The target is a TfoX/Sxy family protein from Chloroflexota: MRGDLVKLRNIGAKSAAKLADIGVTSSSQLAEMGAVEAYRRLRSQRDVNIAMLWALQGALLDLPWYDLPPDIKQALLDELAEQPSAPDAQF

The starting binder is an antibody Fv: VH: DVQLVESGGGLVQPGGSRKLSCAASGFTLSDDSMHWVRQAPEKGLEWVAYIRRDGSIKYYADTVKGRFTISRDNPKNTLFLQMTSLRSEDTAMYYCARLVPDDDDNFTFRLVWGAGTTVTVSS VL: DIQLTQSPASLAVSLGQRVTISCRASESVTEYGLTLMQWYQQKPGQPPKLLIYAASNLESGVPARFSGSGSGTDFSLNIHPVEEDDIAMYFCQQERNGRLTFGGGTKLEIK

Modelled complex:
Amino acid sequence: MRGDLVKLRNIGAKSAAKLADIGVTSSSQLAEMGAVEAYRRLRSQRDVNIAMLWALQGALLDLPWYDLPPDIKQALLDELAEQPSAPDAQF
Amino acid sequence: DVQLVESGGGLVQPGGSRKLSCAASGFTLSDDSMHWVRQAPEKGLEWVAYIRRDGSIKYYADTVKGRFTISRDNPKNTLFLQMTSLRSEDTAMYYCARLVPDDDDNFTFRLVWGAGTTVTVSS
Amino acid sequence: DIQLTQSPASLAVSLGQRVTISCRASESVTEYGLTLMQWYQQKPGQPPKLLIYAASNLESGVPARFSGSGSGTDFSLNIHPVEEDDIAMYFCQQERNGRLTFGGGTKLEIK
């Protein structure tokens, strides 16, 4: 169970370590949190760009980050613009 | 050794058709999204078409839309460009290009280019 | 599609001088900190060779006299000092949603 994040597309050792810092250590935890919430938490650390959001959603969909369909990207951006659910909502 | 080898170019009359092939070796084509890019003699590079690794999405430049079709045969490790209604302005060197991503935290990519095949549209 | 306009179209400089090549995009190619802007060198009879990726990152094996900068709509490739091996065409290129566009190119010659 632990360490199966790196088996997901787009997720290697560096991304898995960053996800662990926000409490995500398995693919099921990533799926439960969702790509947008995980991205919000990662972005609070100032070392990620929007491609991380594409990569996280692609990991859940088994799509390369650079091939994420535009309608999916737009839906993610629309969700990102909504009111955040966590104490770090100001990011 | 990773290689992309284009073929199927040559001389064709205006209004004619031509199918280009790009054979991949040293890697599995189904892992990669692919492009066709062309370059007219002594001119700049012009993107022509894109195909997703599974073939589910295709994009075309406006200059070729409706006339060119990109396709792939992943079991045969081959990419194609079907060209119809050819015009003199389609005369160019045609490259297939493999998109090679740098996953995990870097989120960059490179294009890896074949040697090209020339299409000449002339009476 | 995003149009890329390069300037100048051509230039000739003396060895050792600095060259700056400009690439302007018709709309921003920077989205939430991501910029997929590349610079290529192309010598006659050869396919393009990558120099700079993501606007400012030097590709492995490319001399440090090449550098890239910019964001949003305005980008530059800088060459200093110019050497004879730098005689080539230079292109900027962007990617968005599986679509590539290229600048018209800049021809560099040595006086």

The starting design contacts a polar target stretch around G12, K14 and K18, a nonpolar helix surface from I50 to A55, and a loop carrying W65, Y66 and D67. Binder residues are marked VH or VL and numbered sequentially along each chain; unmarked residues belong to the target. All structures and binding outcomes here are computed, not measured.

## Candidate 1

VH S33 hydrogen-bonds to target D67, while VH N106 has no stable contact. How does binding shift, if at all, with VH S33D + VH N106Q?

Prediction: It shifts upward, and both edits enter the parent sequence, the best design so far. VH D33 forms a salt bridge with R9 and hydrogen-bonds to Y66, while VH Y59 gains a bond to D67. VH Q106 only grazes N49, so the new charge pair is the likelier cause, though neither edit is tested alone.

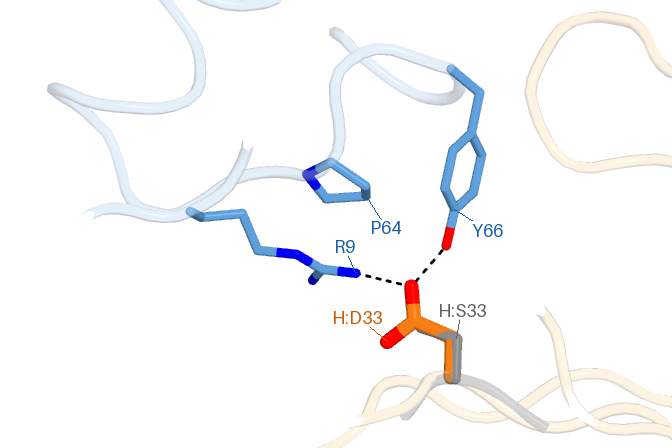
VH S33D near R9, P64 and Y66, with the old binder overlaid on the new pose, the old side chain gray, the new orange and target residues blue. In every panel, a dashed line is a polar contact in that particular model; the description keeps to bonds found in a majority of the models.

## Candidate 2

VH D33 engages R9 and Y66, VH R52 touches P64 and pairs with D67, and VL E95 rests against Y66. Does VH D33I + VH R52K + VL E95W weaken the interaction?

Prediction: Yes, greatly, and the parent sequence stays. VL W95 still meets Y66, but VH I33 and VH K52 hold no lasting contacts. The lost salt bridges probably contribute.

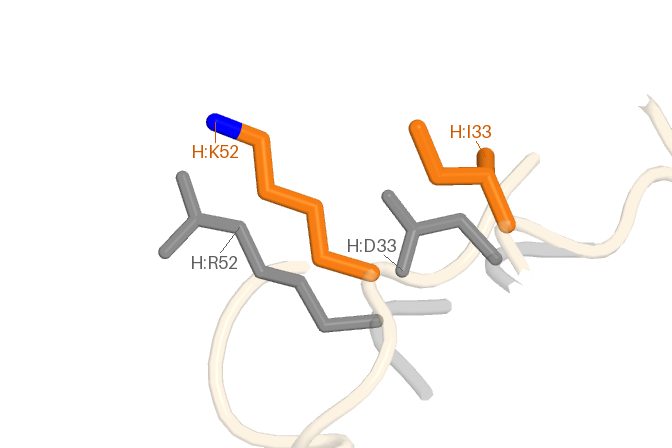
VH R52K and VH D33I, with the old binder overlaid on the new pose.

## Candidate 3

VH Y50 lies against Y66, VL Y32 covers I50, W54 and L77, and VL N97 skims Y66, D67 and K73. Is VH Y50Q + VL Y32N + VL N97L worth pursuing for binding?

Prediction: No, it binds worse. The pose moves, and of the new residues only VL N32 keeps even faint contact. Replacing aromatic rings with polar amides may cost useful packing.

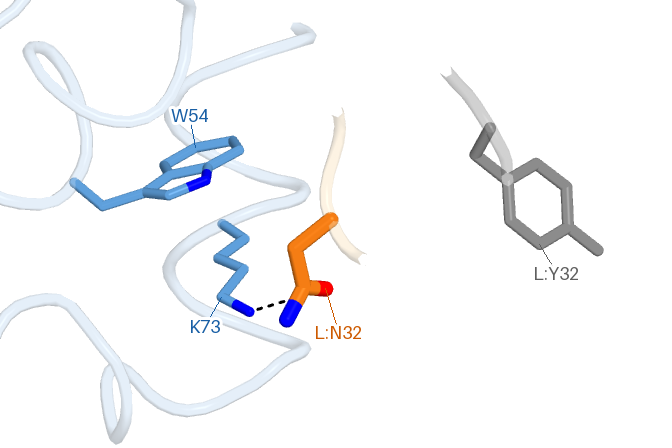
VL Y32N in overlaid poses, beside W54 and K73.

## Candidate 4

VH D104 sits against K14. Would you expect VH D104F to destabilise the complex?

Prediction: Yes, the complex is likely destabilised. VH F104 reaches M52 and A55, and its backbone hydrogen-bonds to S15. These gains apparently fail to repay the loss of an acid near the target's lysines.

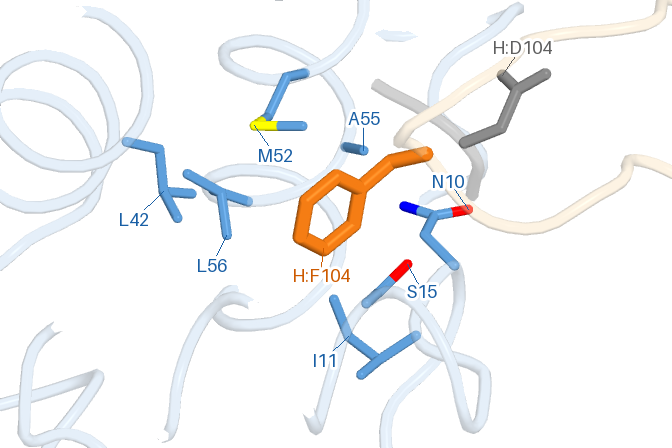
VH D104F in overlaid poses, with target residues including S15, M52 and A55.

## Candidate 5

VH R53 forms a salt bridge with D62 and leans on R9 despite their like charges. Does VH R53K leave affinity intact?

Prediction: No, affinity drops. Lysine remains near R9 but loses both the packing and the salt bridge. Arginine's flat, branched tip seems to supply a geometry that charge alone cannot.

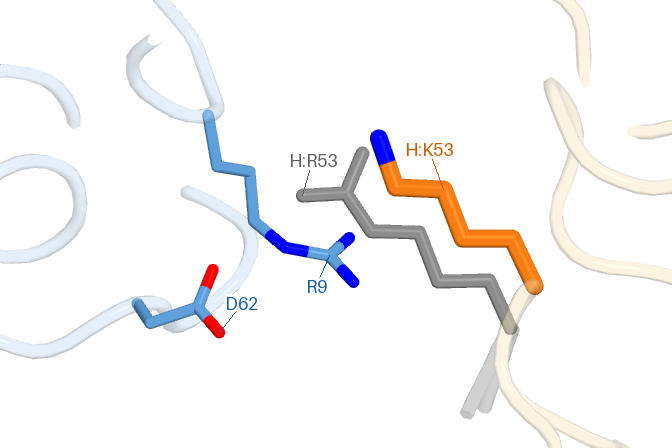
VH R53K beside R9 and D62.

## Candidate 6

VL E95 contacts Y66, and VL N97 brushes Y66, D67 and K73. Which way, if any, does binding shift with VL E95D + VL N97L?

Prediction: It shifts sharply downward. Neither replacement holds a contact, and VH Y59 loses its hydrogen bond to D67. Shorter reach and lost polarity may both matter, but their effects cannot be separated.

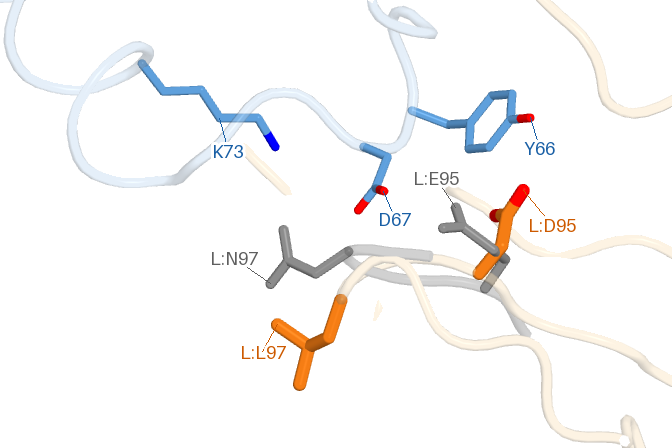
VL E95D and VL N97L near Y66, D67 and K73.

## Candidate 7

VH Y59 both touches and hydrogen-bonds to D67. Does VH Y59W weaken the interaction?

Prediction: Yes, it weakens it. Tryptophan still touches D67 but makes no hydrogen bond, and VH R52 moves its salt bridge from D67 to D62. Tyrosine's hydroxyl appears better placed for the D67 carboxylate.

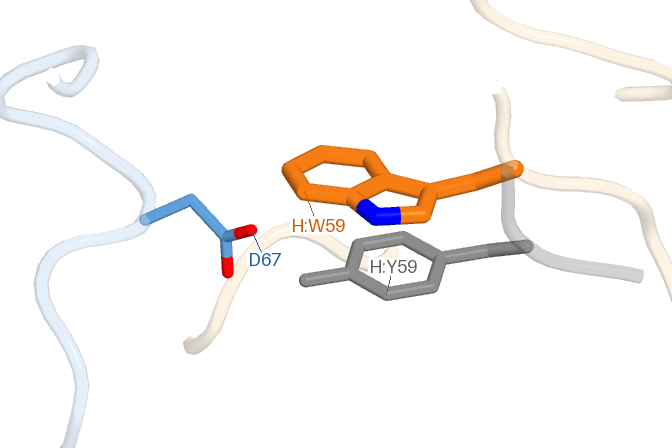
VH Y59W beside D67.

## Candidate 8

The ring of VH Y50 meets Y66. Is VH Y50M worth pursuing for binding?

Prediction: No, it binds worse. Methionine finds no stable contact, suggesting that a flexible chain fills this space less well than a rigid ring.

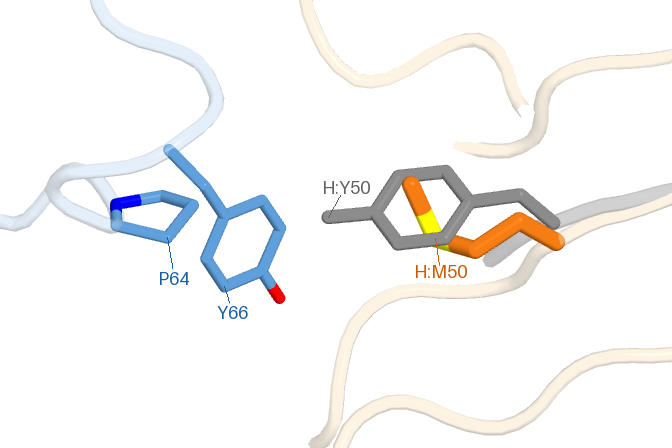
VH Y50M near P64 and Y66.

## Candidate 9

VH L99 also rests against Y66. Would you expect VH L99I to destabilise the complex?

Prediction: No, the complex is likely stabilised, and the edit joins the parent sequence. Isoleucine keeps the Y66 contact, while VH D104 gains hydrogen bonds to the backbone of A13 and K14. Branching closer to the backbone may reposition this binder loop, CDR-H3.

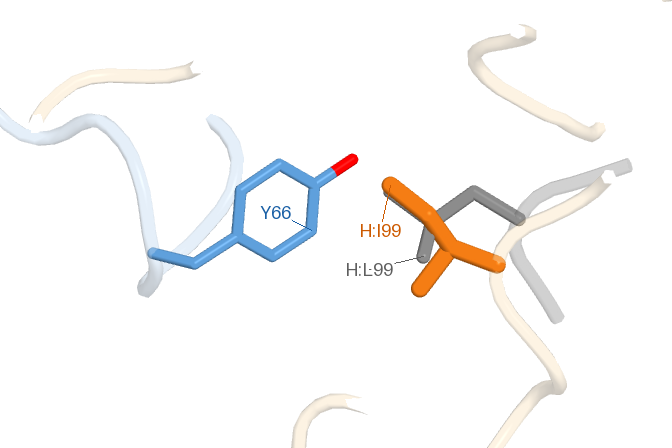
VH L99I beside Y66.

## Candidate 10

VH P101 has no lasting contact, VH T108 grazes W65, and VH F109 lies against Y66. Does VH P101Y + VH T108S + VH F109Y leave affinity unchanged?

Prediction: No, affinity increases, and all three edits are carried forward. VH Y101 and VH Y109 each pack against W65 and Y66, while VH S108 still grazes W65. VH D102 now pairs with K14, and VH D103 replaces VH D104 at the backbone around G12. Added aromatic packing and the rearranged loop could both help, but no edit earns the credit alone.

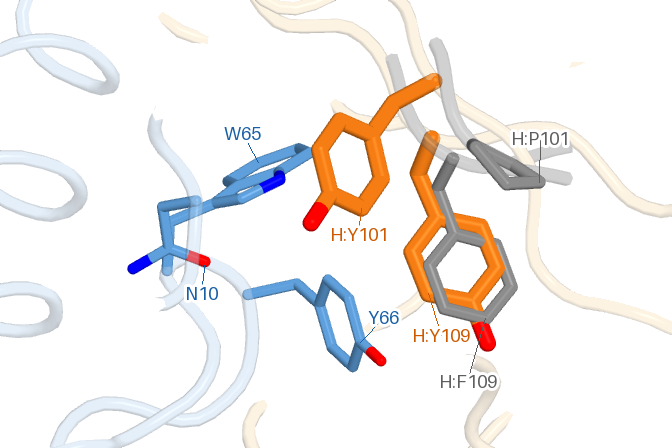
VH P101Y and VH F109Y with N10, W65 and Y66.

## Candidate 11

VH Y59 hydrogen-bonds to D67, and VL L34 covers I50 and A51. How does binding shift, if at all, with VH Y59F + VL L34G?

Prediction: It shifts downward. Both positions lose hold of the target. The missing hydroxyl, the missing nonpolar side chain or both could be responsible.

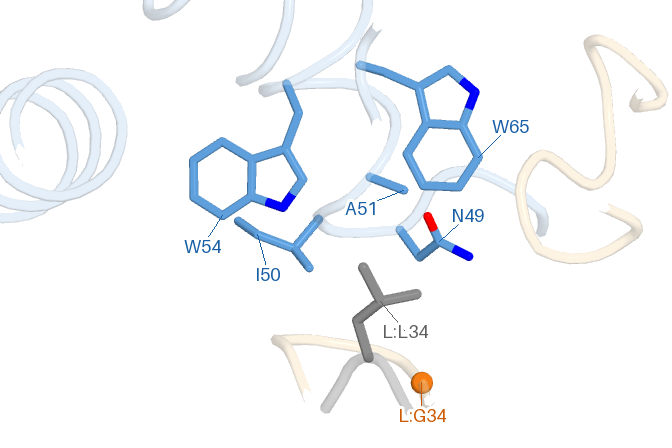
VL L34G with target residues including I50, A51 and W65.

## Candidate 12

VH F107 nestles among A51, M52, A55 and W65. Does VH F107A weaken the interaction?

Prediction: No, it is essentially unaffected, and the parent sequence keeps phenylalanine. Alanine only brushes N49, but VH Q106 now packs against A51 and W65, which may compensate. A residue with many contacts can still be replaceable.

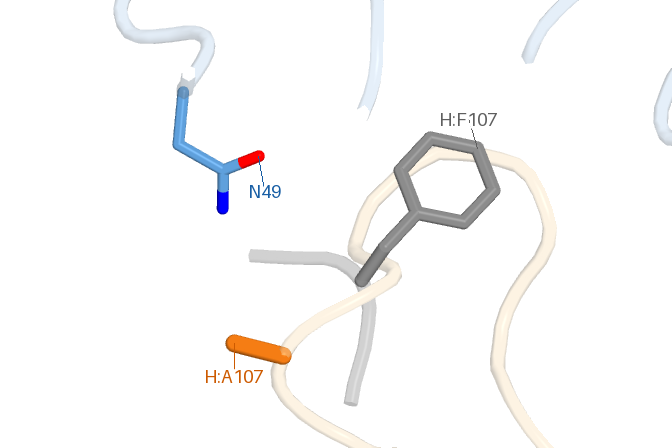
VH F107A in overlaid poses, near N49.

## Candidate 13

VH D103 hydrogen-bonds to the backbone of G12, K14 and S15, and to the S15 side chain. Is VH D103N worth pursuing for binding?

Prediction: No, it binds worse. Asparagine only skims this stretch, and the salt bridges from VH D102 to K14 and VH D105 to R46 disappear. Exposed backbone NH groups at the start of a helix favor a negative charge, which probably explains why a neutral residue of similar shape falls short.

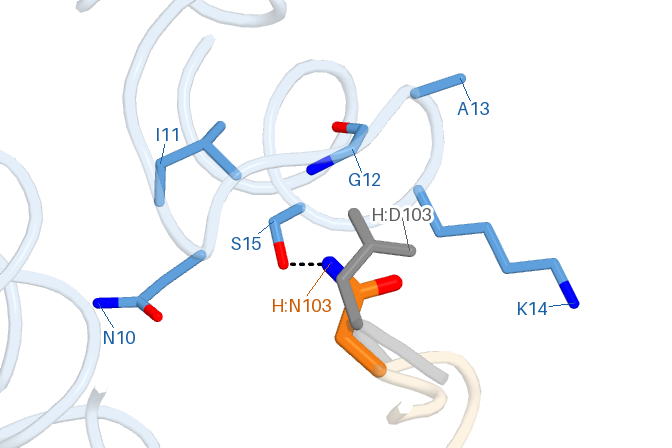
VH D103N beside the target stretch from N10 to S15.

## Candidate 14

VH R52 touches P64 and pairs with D67, VH I99 meets Y66, and VL L36 meets W65. Would you expect VH R52F + VH I99V + VL L36F to destabilise the complex?

Prediction: Yes, it is likely destabilised by a large margin. VH F52 lies against L63 and P64, and the other replacements keep their partners. However, D67 loses its salt bridge and its bond to VH Y59. Leaving that acid unsatisfied may be costly, though any of the edits could contribute.

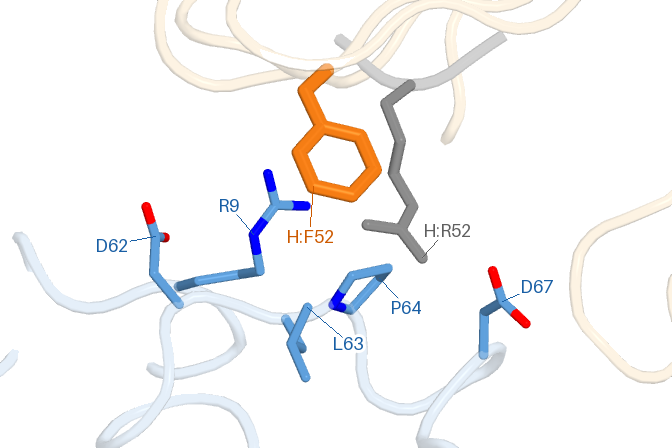
VH R52F with target residues including L63, P64 and D67.

## Candidate 15

The parent sequence still has VH R52 against P64 and paired with D67. Does VH R52Y leave affinity intact?

Prediction: Yes, affinity is about the same, and arginine stays. Tyrosine packs against L63, P64 and D67, and hydrogen-bonds to D67. A neutral donor with extra packing can apparently stand in for the salt bridge.

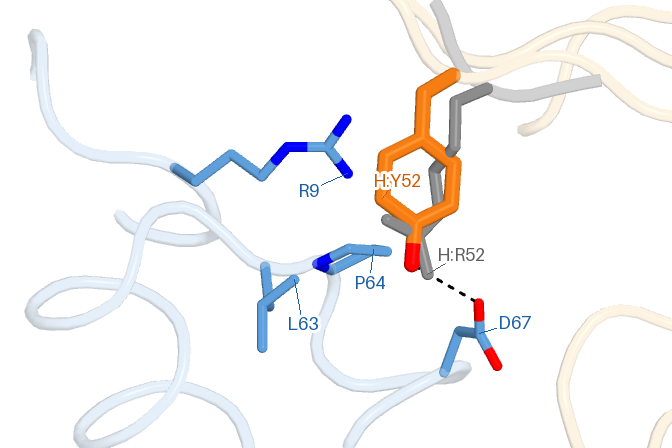
VH R52Y with R9, L63, P64 and D67.

## Candidate 16

VH Y50 now makes only light contact with P64, Y66 and D67. How does binding shift, if at all, with VH Y50F?

Prediction: It doesn't shift appreciably, and the edit is not kept. Phenylalanine still brushes Y66 and D67. Together with the methionine result in an earlier parent sequence, this suggests that the ring matters more than its hydroxyl.

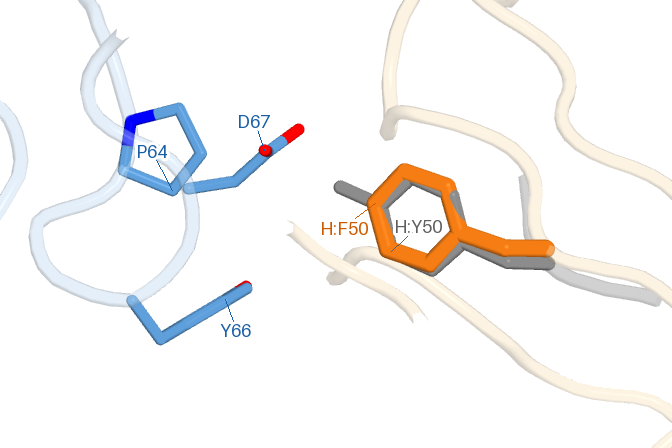
VH Y50F near P64, Y66 and D67.

## What the predictions favor

The best design is candidate 10, predicted to bind far better than the start. It carries S33D + L99I + P101Y + N106Q + T108S + F109Y, all in VH.

Its sequence is: VH: DVQLVESGGGLVQPGGSRKLSCAASGFTLSDDDMHWVRQAPEKGLEWVAYIRRDGSIKYYADTVKGRFTISRDNPKNTLFLQMTSLRSEDTAMYYCARIVYDDDDQFSYRLVWGAGTTVTVSS VL: DIQLTQSPASLAVSLGQRVTISCRASESVTEYGLTLMQWYQQKPGQPPKLLIYAASNLESGVPARFSGSGSGTDFSLNIHPVEEDDIAMYFCQQERNGRLTFGGGTKLEIK

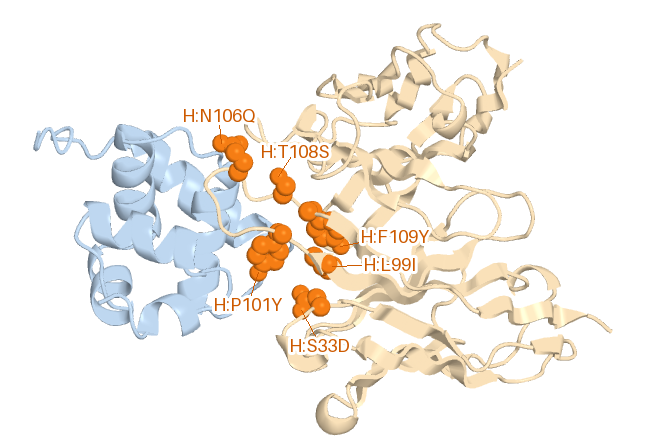
The final complex, with the target pale blue, the binder pale orange and side chains changed from the start as orange spheres.

The predictions favor surrounding target W65 and Y66 with aromatic and nonpolar side chains. Isoleucine is preferred to leucine at VH 99, a ring suits VH 50, and tyrosines occupy VH 101 and VH 109. VL Y32 and VL L34 cover the surface around I50, although their value is tested only in combined edits.

Around that core, they favor well-placed polar partners: VH D103 at the helix start near G12, VH D33 facing R9, and VH R53 facing D62. Target D67 is best served by hydrogen-bond donors, namely tyrosine at VH 59 and arginine or tyrosine at VH 52.

They disfavor removing the acids at VH 103 or VH 104, stripping D67 of its partners, and changing VL E95 and VL N97 together. Similar-looking residues are not always safe substitutes: VH R53K and VH D103N both lower predicted binding, while the much larger change VH F107A is tolerated.